The surface covered by this nanobody combined a stretch of helix, several strand residues and the neighbouring loops of a bacterial KTSC domain-containing protein. All structures and binding effects described here came from computation, and none was measured.

Target sequence: MTPYKNLEGLSGVTAYKIAAESIAVEFNHDSIYLYTYTSAGKRVIEKMKKLAQSGKGLSTYISQQVKDKFESVVSS

Starting nanobody: QVQLVESGGGLVQAGGSLRLSCAASGYLDSYRTVGWFRQAPGKEREGVAAMDTKNGYLLYADSVKGRFTISRDKGKNTVYLQMDSLKPEDTATYYCAALDFYGLDIPVDQWGQGTQVTVSS

Predicted starting complex, target first:
Amino acid sequence: MTPYKNLEGLSGVTAYKIAAESIAVEFNHDSIYLYTYTSAGKRVIEKMKKLAQSGKGLSTYISQQVKDKFESVVSS
Amino acid sequence: QVQLVESGGGLVQAGGSLRLSCAASGYLDSYRTVGWFRQAPGKEREGVAAMDTKNGYLLYADSVKGRFTISRDKGKNTVYLQMDSLKPEDTATYYCAALDFYGLDIPVDQWGQGTQVTVSS
Repeated sequence: MTPYKNLEGLSGVTAYKIAAESIAVEFNHDSIYLYTYTSAGKRVIEKMKKLAQSGKGLSTYISQQVKDKFESVVSS
Repeated sequence: QVQLVESGGGLVQAGGSLRLSCAASGYLDSYRTVGWFRQAPGKEREGVAAMDTKNGYLLYADSVKGRFTISRDKGKNTVYLQMDSLKPEDTATYYCAALDFYGLDIPVDQWGQGTQVTVSS
């Protein structure tokens, strides 16, 4: 997965992986959430991809706008 | 829901130490993140330290790394902030917080009332 830059600090996001219609987001080096066009819609997923690549605002956006619209989550 | 009550603030000389306590009433593990924020006069409230309630992962603001330590006593349902090598710029009201998601850059679900820390030069 690609390390998240965390440019503003204090984000729980640690890494991400972009695919054509999805993004996987890792939190606290453990939990990996899969967000898809099906679970959250194309507009949301494309916004998440931009925020992930920019290194800021991703966790805020997920918490406020995406919420529980993930397809799956894996954690240890 | 939890209720959070901070204590342990006070006046301390630069280079000194304080330990803040946050007593929780209710099931703190229903929240993903517990942590500490601070607000100095005329500034925005900022995150200081966080703990993931499930796996214990720790997150610190760069300005406090190596000087502050967040910890927890589950038996007492209490969260601590050990503050060492204190500086005048650490002067602020410190708040305990519980959050429904990861990290400290998200909306806080529950706040404590705050405790004042004043560091004199």

Residues were numbered sequentially along each chain, not by an antibody scheme. At the start, the nanobody's CDR2 lay against target Leu10 and Asn28 to Asp30, while CDR3 reached Leu10, Ser11, the aromatic pair Phe27 and Tyr33, and the helix around Ser59. Each step made one mutation in the working design, meaning the best-ranked sequence up to that point.

Step 1 changed glycine 103 to asparagine in CDR3, and predicted affinity decreased sharply. Gly103 had only grazed the target loop from Leu10 to Gly12, yet the variant could not be placed reliably on the target. The position may have lacked room for a side chain, or needed a backbone shape that glycine adopts most easily.

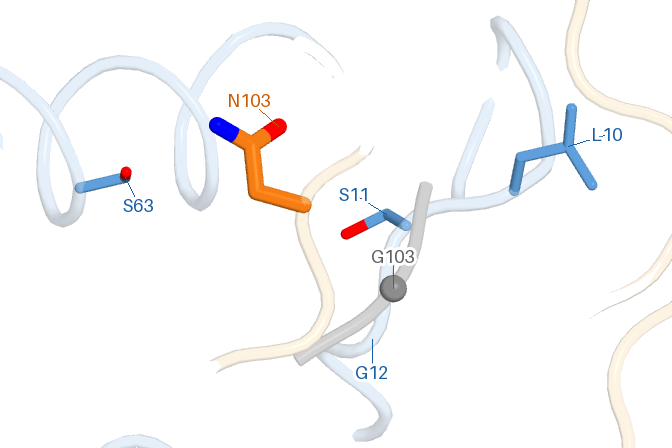
Glycine 103 to asparagine, overlaid on the earlier pose, with the old residue in gray, the new one in orange and target Leu10, Ser11, Gly12 and Ser63 in blue. The close-ups each come from a single predicted structure, whose polar contacts are dashed; the text goes by what most predictions agree on, which may be fewer bonds.

Step 2, tyrosine 102 to tryptophan in CDR3, ranked far worse than the starting design. Tyr102 had rested against target Phe27 and Tyr33 and hydrogen-bonded to Ser31 and Tyr33. With tryptophan, which is bulkier and has no hydroxyl, no dependable binding arrangement emerged.

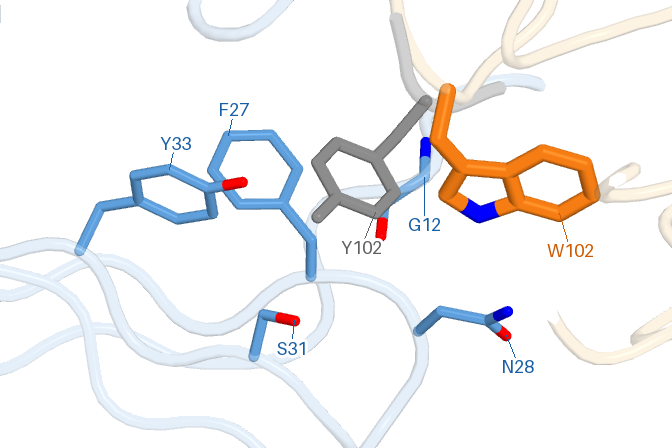
Tyrosine 102 to tryptophan, with target Phe27, Ser31 and Tyr33.

In step 3, mutating proline 107 to histidine in CDR3 reduced predicted binding. The proline had leaned on target Gln64, whereas the histidine found no lasting partner. Proline also restricts the backbone, so a looser loop may have added to the cost of the lost contact.

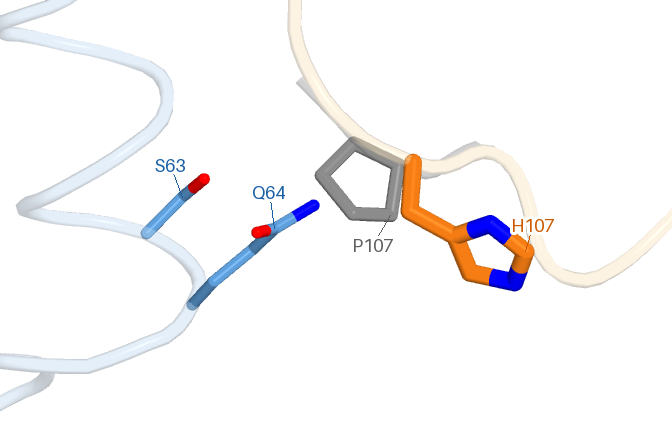
Proline 107 to histidine, beside target Ser63 and Gln64.

Step 4 took isoleucine 106 to glycine, also in CDR3, and predicted affinity was lower. Ile106 had sat against Ser59 and Ser63 of the target helix, while glycine only brushed Ser63. Nanobody Phe101 picked up contact with Ser59, but in this sequence that apparently did not compensate.

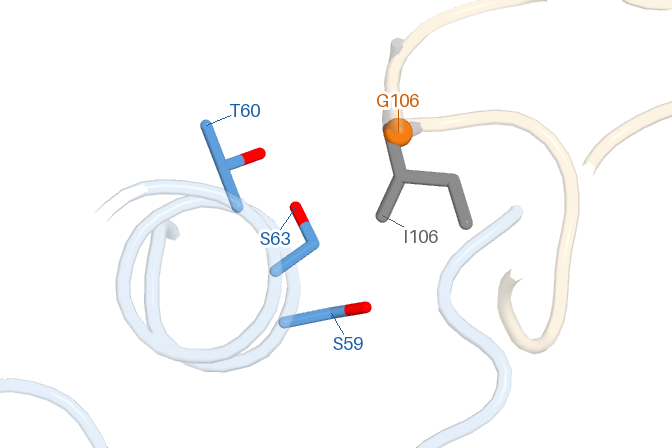
Isoleucine 106 to glycine, with target Ser59, Thr60 and Ser63.

Isoleucine 106 to leucine, in step 5, ranked far worse. The isoleucine's fit against target Ser59 and Ser63 gave way to an uncertain placement of the whole nanobody. These side chains have the same size but branch at different carbons, which suggested a problem of shape.

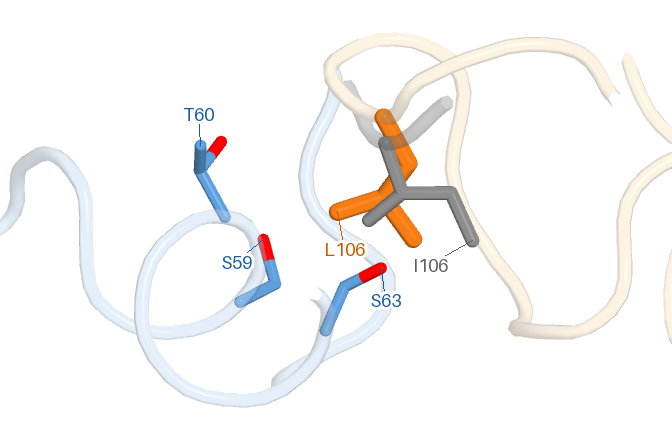
Isoleucine 106 to leucine, with target Ser59, Thr60 and Ser63.

Step 6 changed aspartate 52 to glycine in CDR2, and predicted affinity increased. Asp52 had hydrogen-bonded to target Asn28, which glycine hardly reached, but its neighbours found new partners. Nanobody Lys54 formed a salt bridge with target Asp30 and a hydrogen bond to Ser75, and nanobody Asn55 moved its hydrogen bond from Asp30 to the backbone of Asn28. In CDR3, Tyr102 lost its bond to target Ser31. Removing a negative side chain may have let CDR2 settle more favorably beside the acidic Asp30. This variant became the working design.

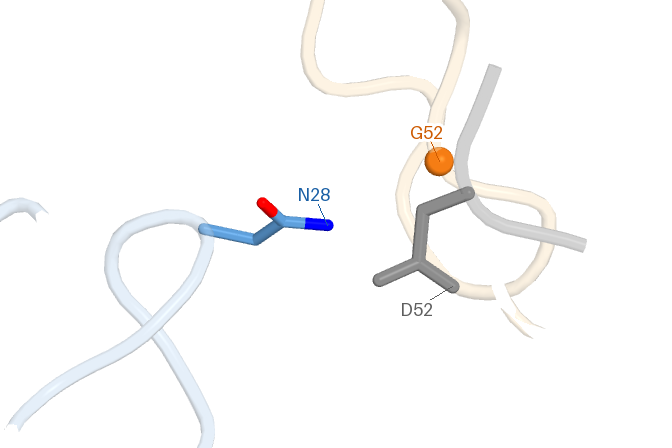
Aspartate 52 to glycine, next to target Asn28.

With leucine 59 to threonine in CDR2, step 7 ranked worse than the new working design. Both residues made contact with target Leu10, so the contacts alone did not explain the result. The smaller, more polar threonine was plausibly a poorer match for that hydrophobic side chain.

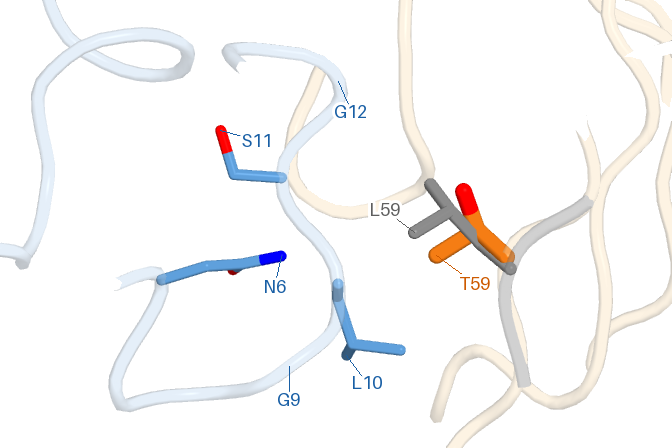
Leucine 59 to threonine, with target Asn6 and the loop from Gly9 to Gly12.

Step 8 mutated tyrosine 102 to asparagine, and predicted binding was greatly reduced. The tyrosine had still lain against target Phe27 and Tyr33, with a hydrogen bond to the latter, and the variant had no well-defined position on the target. Asparagine can form hydrogen bonds, but probably could not replace a broad ring against this aromatic patch.

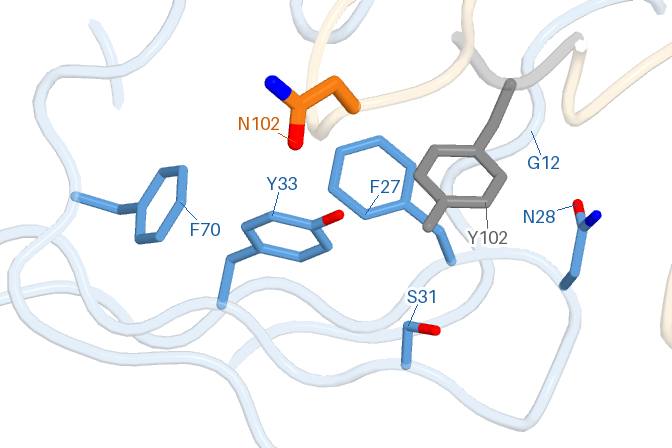
Tyrosine 102 to asparagine, overlaid on the earlier pose, with target Phe27, Ser31, Tyr33 and Phe70.

Asparagine 55 to serine, the CDR2 mutation of step 9, lowered predicted affinity. The hydrogen bond to the backbone of target Asn28 disappeared, leaving only glancing contact with Asn28 and Asp30. Serine is also polar, but it was likely too short to span the same gap.

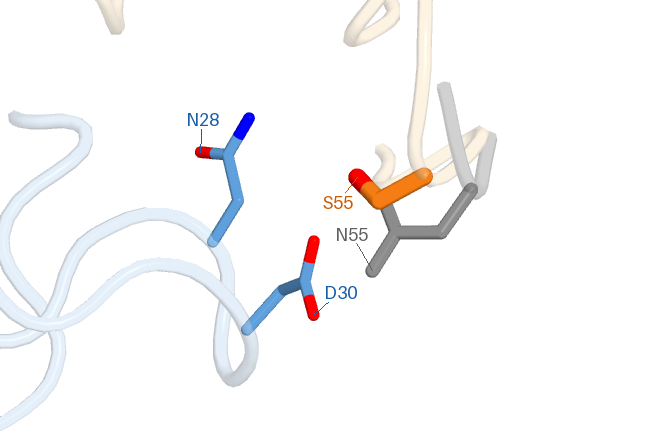
Asparagine 55 to serine, near target Asn28 and Asp30.

Step 10 changed arginine 32 to serine in CDR1, and the variant ranked far worse. Arg32 had only skimmed target Tyr33, yet the modelled complex became unreliable without it. So faint a contact did not account for the loss, although the arginine may have supported the neighbouring binding loops.

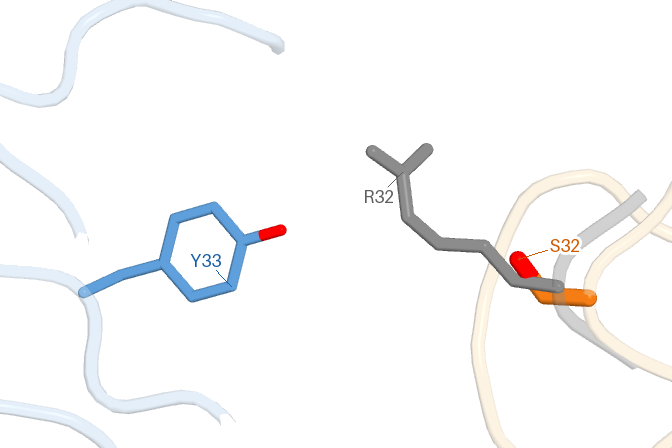
Arginine 32 to serine, with target Tyr33.

In step 11, glycine 103 to leucine gave a much lower predicted affinity. Where glycine had sat lightly against target Leu10, Ser11 and Gly12, leucine left the nanobody without a convincing fit. A hydrophobic side chain had now fared like the polar asparagine, pointing to space or backbone geometry more than polarity.

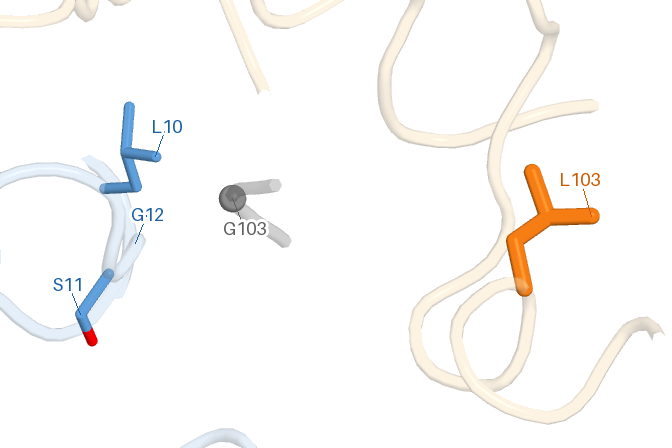
Glycine 103 to leucine, overlaid on the earlier pose beside target Leu10, Ser11 and Gly12.

Step 12 repeated tyrosine 102 to tryptophan, now alongside Gly52, and predicted binding was reduced. This time the ring could be placed: it kept contact with target Phe27 and Tyr33 and extended to Gly12 and Asn28, while nanobody Phe101 reached Ser59 and Ser63. The hydrogen bond to Tyr33 was gone, however. Wider contact seemed not to make up for the tyrosine's particular fit and bonding.

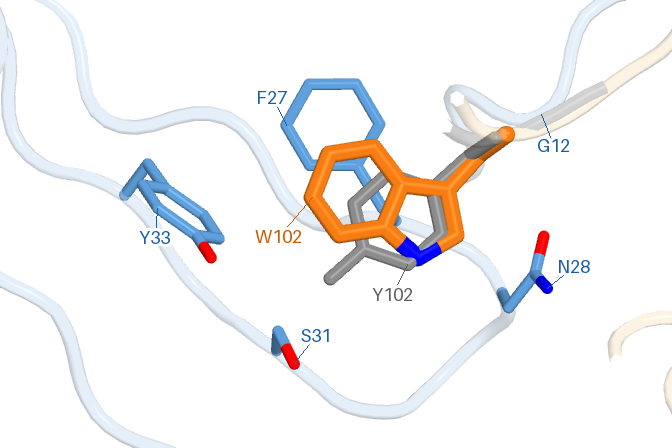
Tyrosine 102 to tryptophan, among target Gly12, Phe27, Asn28, Ser31 and Tyr33.

Step 13 returned to isoleucine 106 to leucine, and predicted affinity decreased steeply. Leucine lay against target Ser59 and Thr60 instead of Ser59 and Ser63, and nanobody Phe101 gained contact with Ser63. This modest shift did not readily explain so large a drop, though it was consistent with leucine's shape suiting the helix poorly.

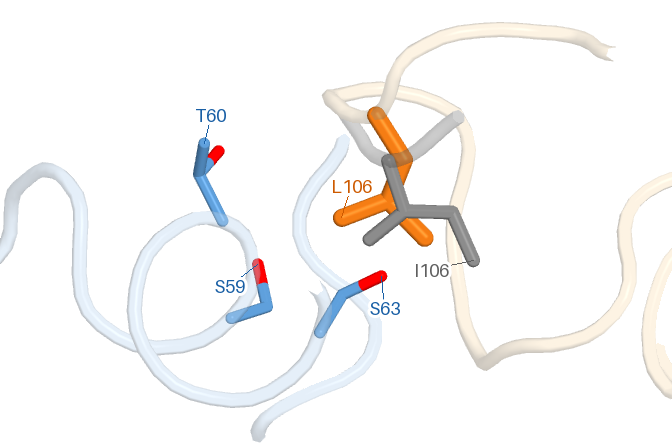
Isoleucine 106 to leucine, beside target Ser59, Thr60 and Ser63.

Glycine 103 to arginine followed in step 14 and ranked far worse. Glycine's slight contact with the target loop from Leu10 to Gly12 was replaced by no trustworthy arrangement at all. Polar, hydrophobic and charged replacements had given the same result, strengthening the inference that this spot needed glycine's small size or backbone freedom.

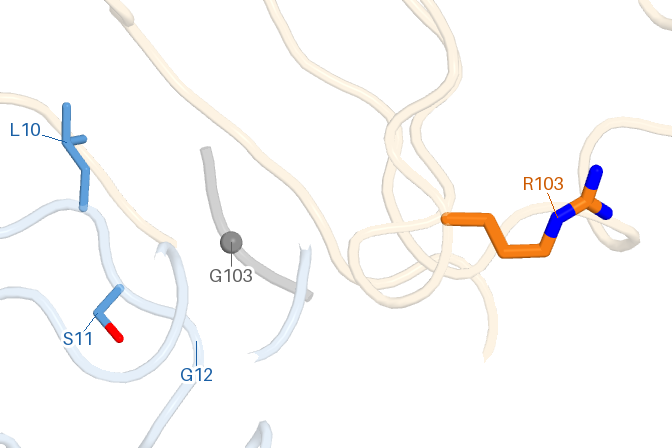
Glycine 103 to arginine, overlaid on the earlier pose with target Leu10, Ser11 and Gly12.

Step 15 changed tyrosine 57 to arginine in CDR2, and predicted affinity was much lower. The tyrosine had covered target Thr14, Asn28 and His29, whereas the arginine variant could not be positioned with any certainty. A flat, neutral ring presumably suited this patch better than a flexible, charged chain.

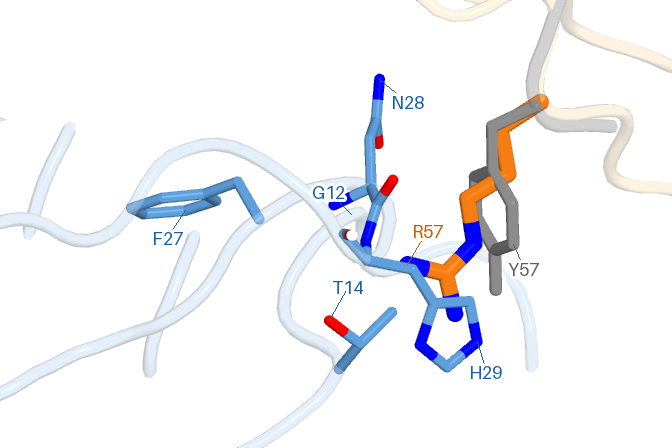
Tyrosine 57 to arginine, overlaid on the earlier pose near target Thr14, Asn28 and His29.

In step 16, leucine 104 to aspartate in CDR3 strongly reduced predicted binding. Leu104 had nestled against target Leu10, and their backbones had shared a hydrogen bond. Aspartate could in principle make the same backbone bond, but no clear binding mode remained. Placing a charge against a hydrophobic partner was the likely cost.

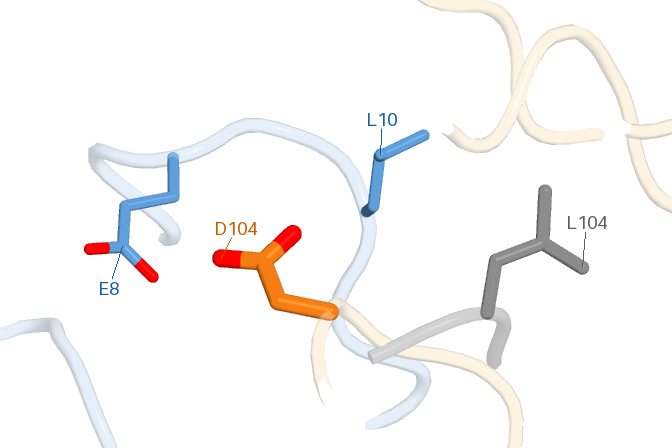
Leucine 104 to aspartate, overlaid on the earlier pose with target Glu8 and Leu10.

Step 17 revisited isoleucine 106 to glycine, and predicted binding was improved. As before, the isoleucine's contact with target Ser59 and Ser63 shrank to a light touch on Ser63, but nanobody Phe101 now settled against both serines. Nanobody Asp105 came to rest against Ser59, giving up its contact with Ser11, its hydrogen bond to Ser59 and its backbone hydrogen bond to Thr60. The same mutation had ranked worse in step 4, when Asp52 was still present, so its benefit appeared to depend on the change in CDR2. Gly106 joined Gly52 in the working design.

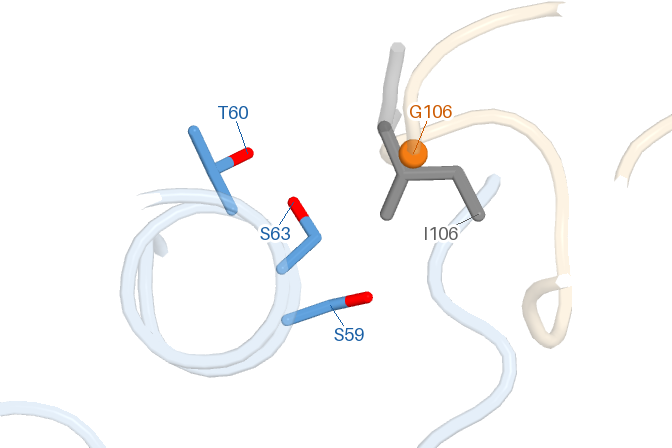
Isoleucine 106 to glycine, beside target Ser59, Thr60 and Ser63.

Step 18 took aspartate 105 to glycine in CDR3, and predicted affinity decreased greatly. Asp105 had lain against target Ser59, and without it the nanobody's placement became doubtful. Beyond the lost contact, another glycine close to Gly103 and Gly106 may have left the loop too flexible.

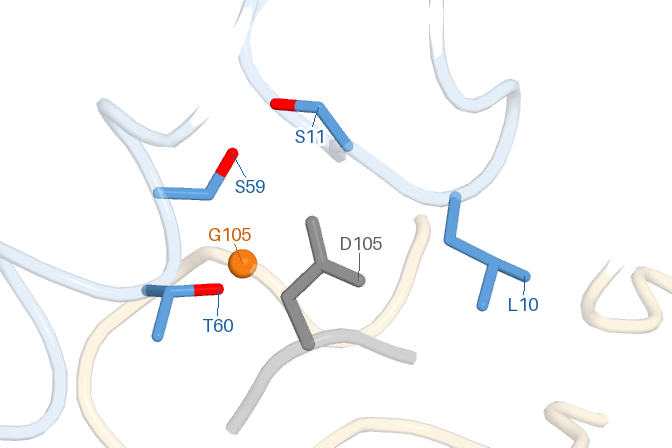
Aspartate 105 to glycine, with target Leu10, Ser11, Ser59 and Thr60.

The best design overall was the one from step 17, carrying aspartate 52 to glycine and isoleucine 106 to glycine. It ranked far better than the starting nanobody, and its interface was predicted with confidence.

Final nanobody: QVQLVESGGGLVQAGGSLRLSCAASGYLDSYRTVGWFRQAPGKEREGVAAMGTKNGYLLYADSVKGRFTISRDKGKNTVYLQMDSLKPEDTATYYCAALDFYGLDGPVDQWGQGTQVTVSS

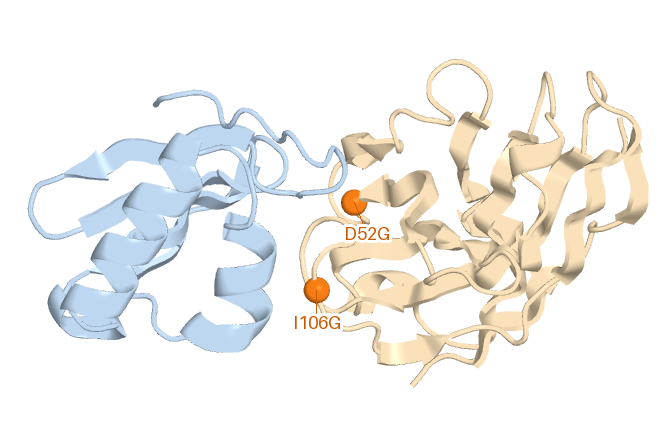
The whole final complex, with the target in pale blue, the nanobody in pale orange and the positions changed from the start as orange spheres.

Taken together, the predictions favored a binder that met this target with aromatic and hydrophobic side chains. In CDR3, Phe101 spanned target Phe27 and the helix residues Ser59, Ile62 and Ser63, with Asp105 also against Ser59. Position 102 was best served by tyrosine, which both covered Phe27 and Tyr33 and hydrogen-bonded to Tyr33. Target Leu10 favored leucines at nanobody positions 59 and 104, the latter adding a backbone hydrogen bond. In CDR2, the preferred set was the ring of Tyr57 over target Thr14, Asn28 and His29, the amide of Asn55 reaching the Asn28 backbone, and the positive Lys54 pairing with target Asp30 while bonding to Ser75 and the Ser76 backbone.

The predictions also favored glycine at nanobody positions 103 and 52, and at 106 once Gly52 was present. They argued against side chains at 103, leucine at 106, tryptophan or asparagine at 102, a shorter residue at 55, arginine at 57, and polar or charged replacements for the leucines facing target Leu10. Replacing nanobody Arg32, Asp105 or Pro107 also lowered predicted affinity, so a small footprint on the target was no sign that a residue could be spared.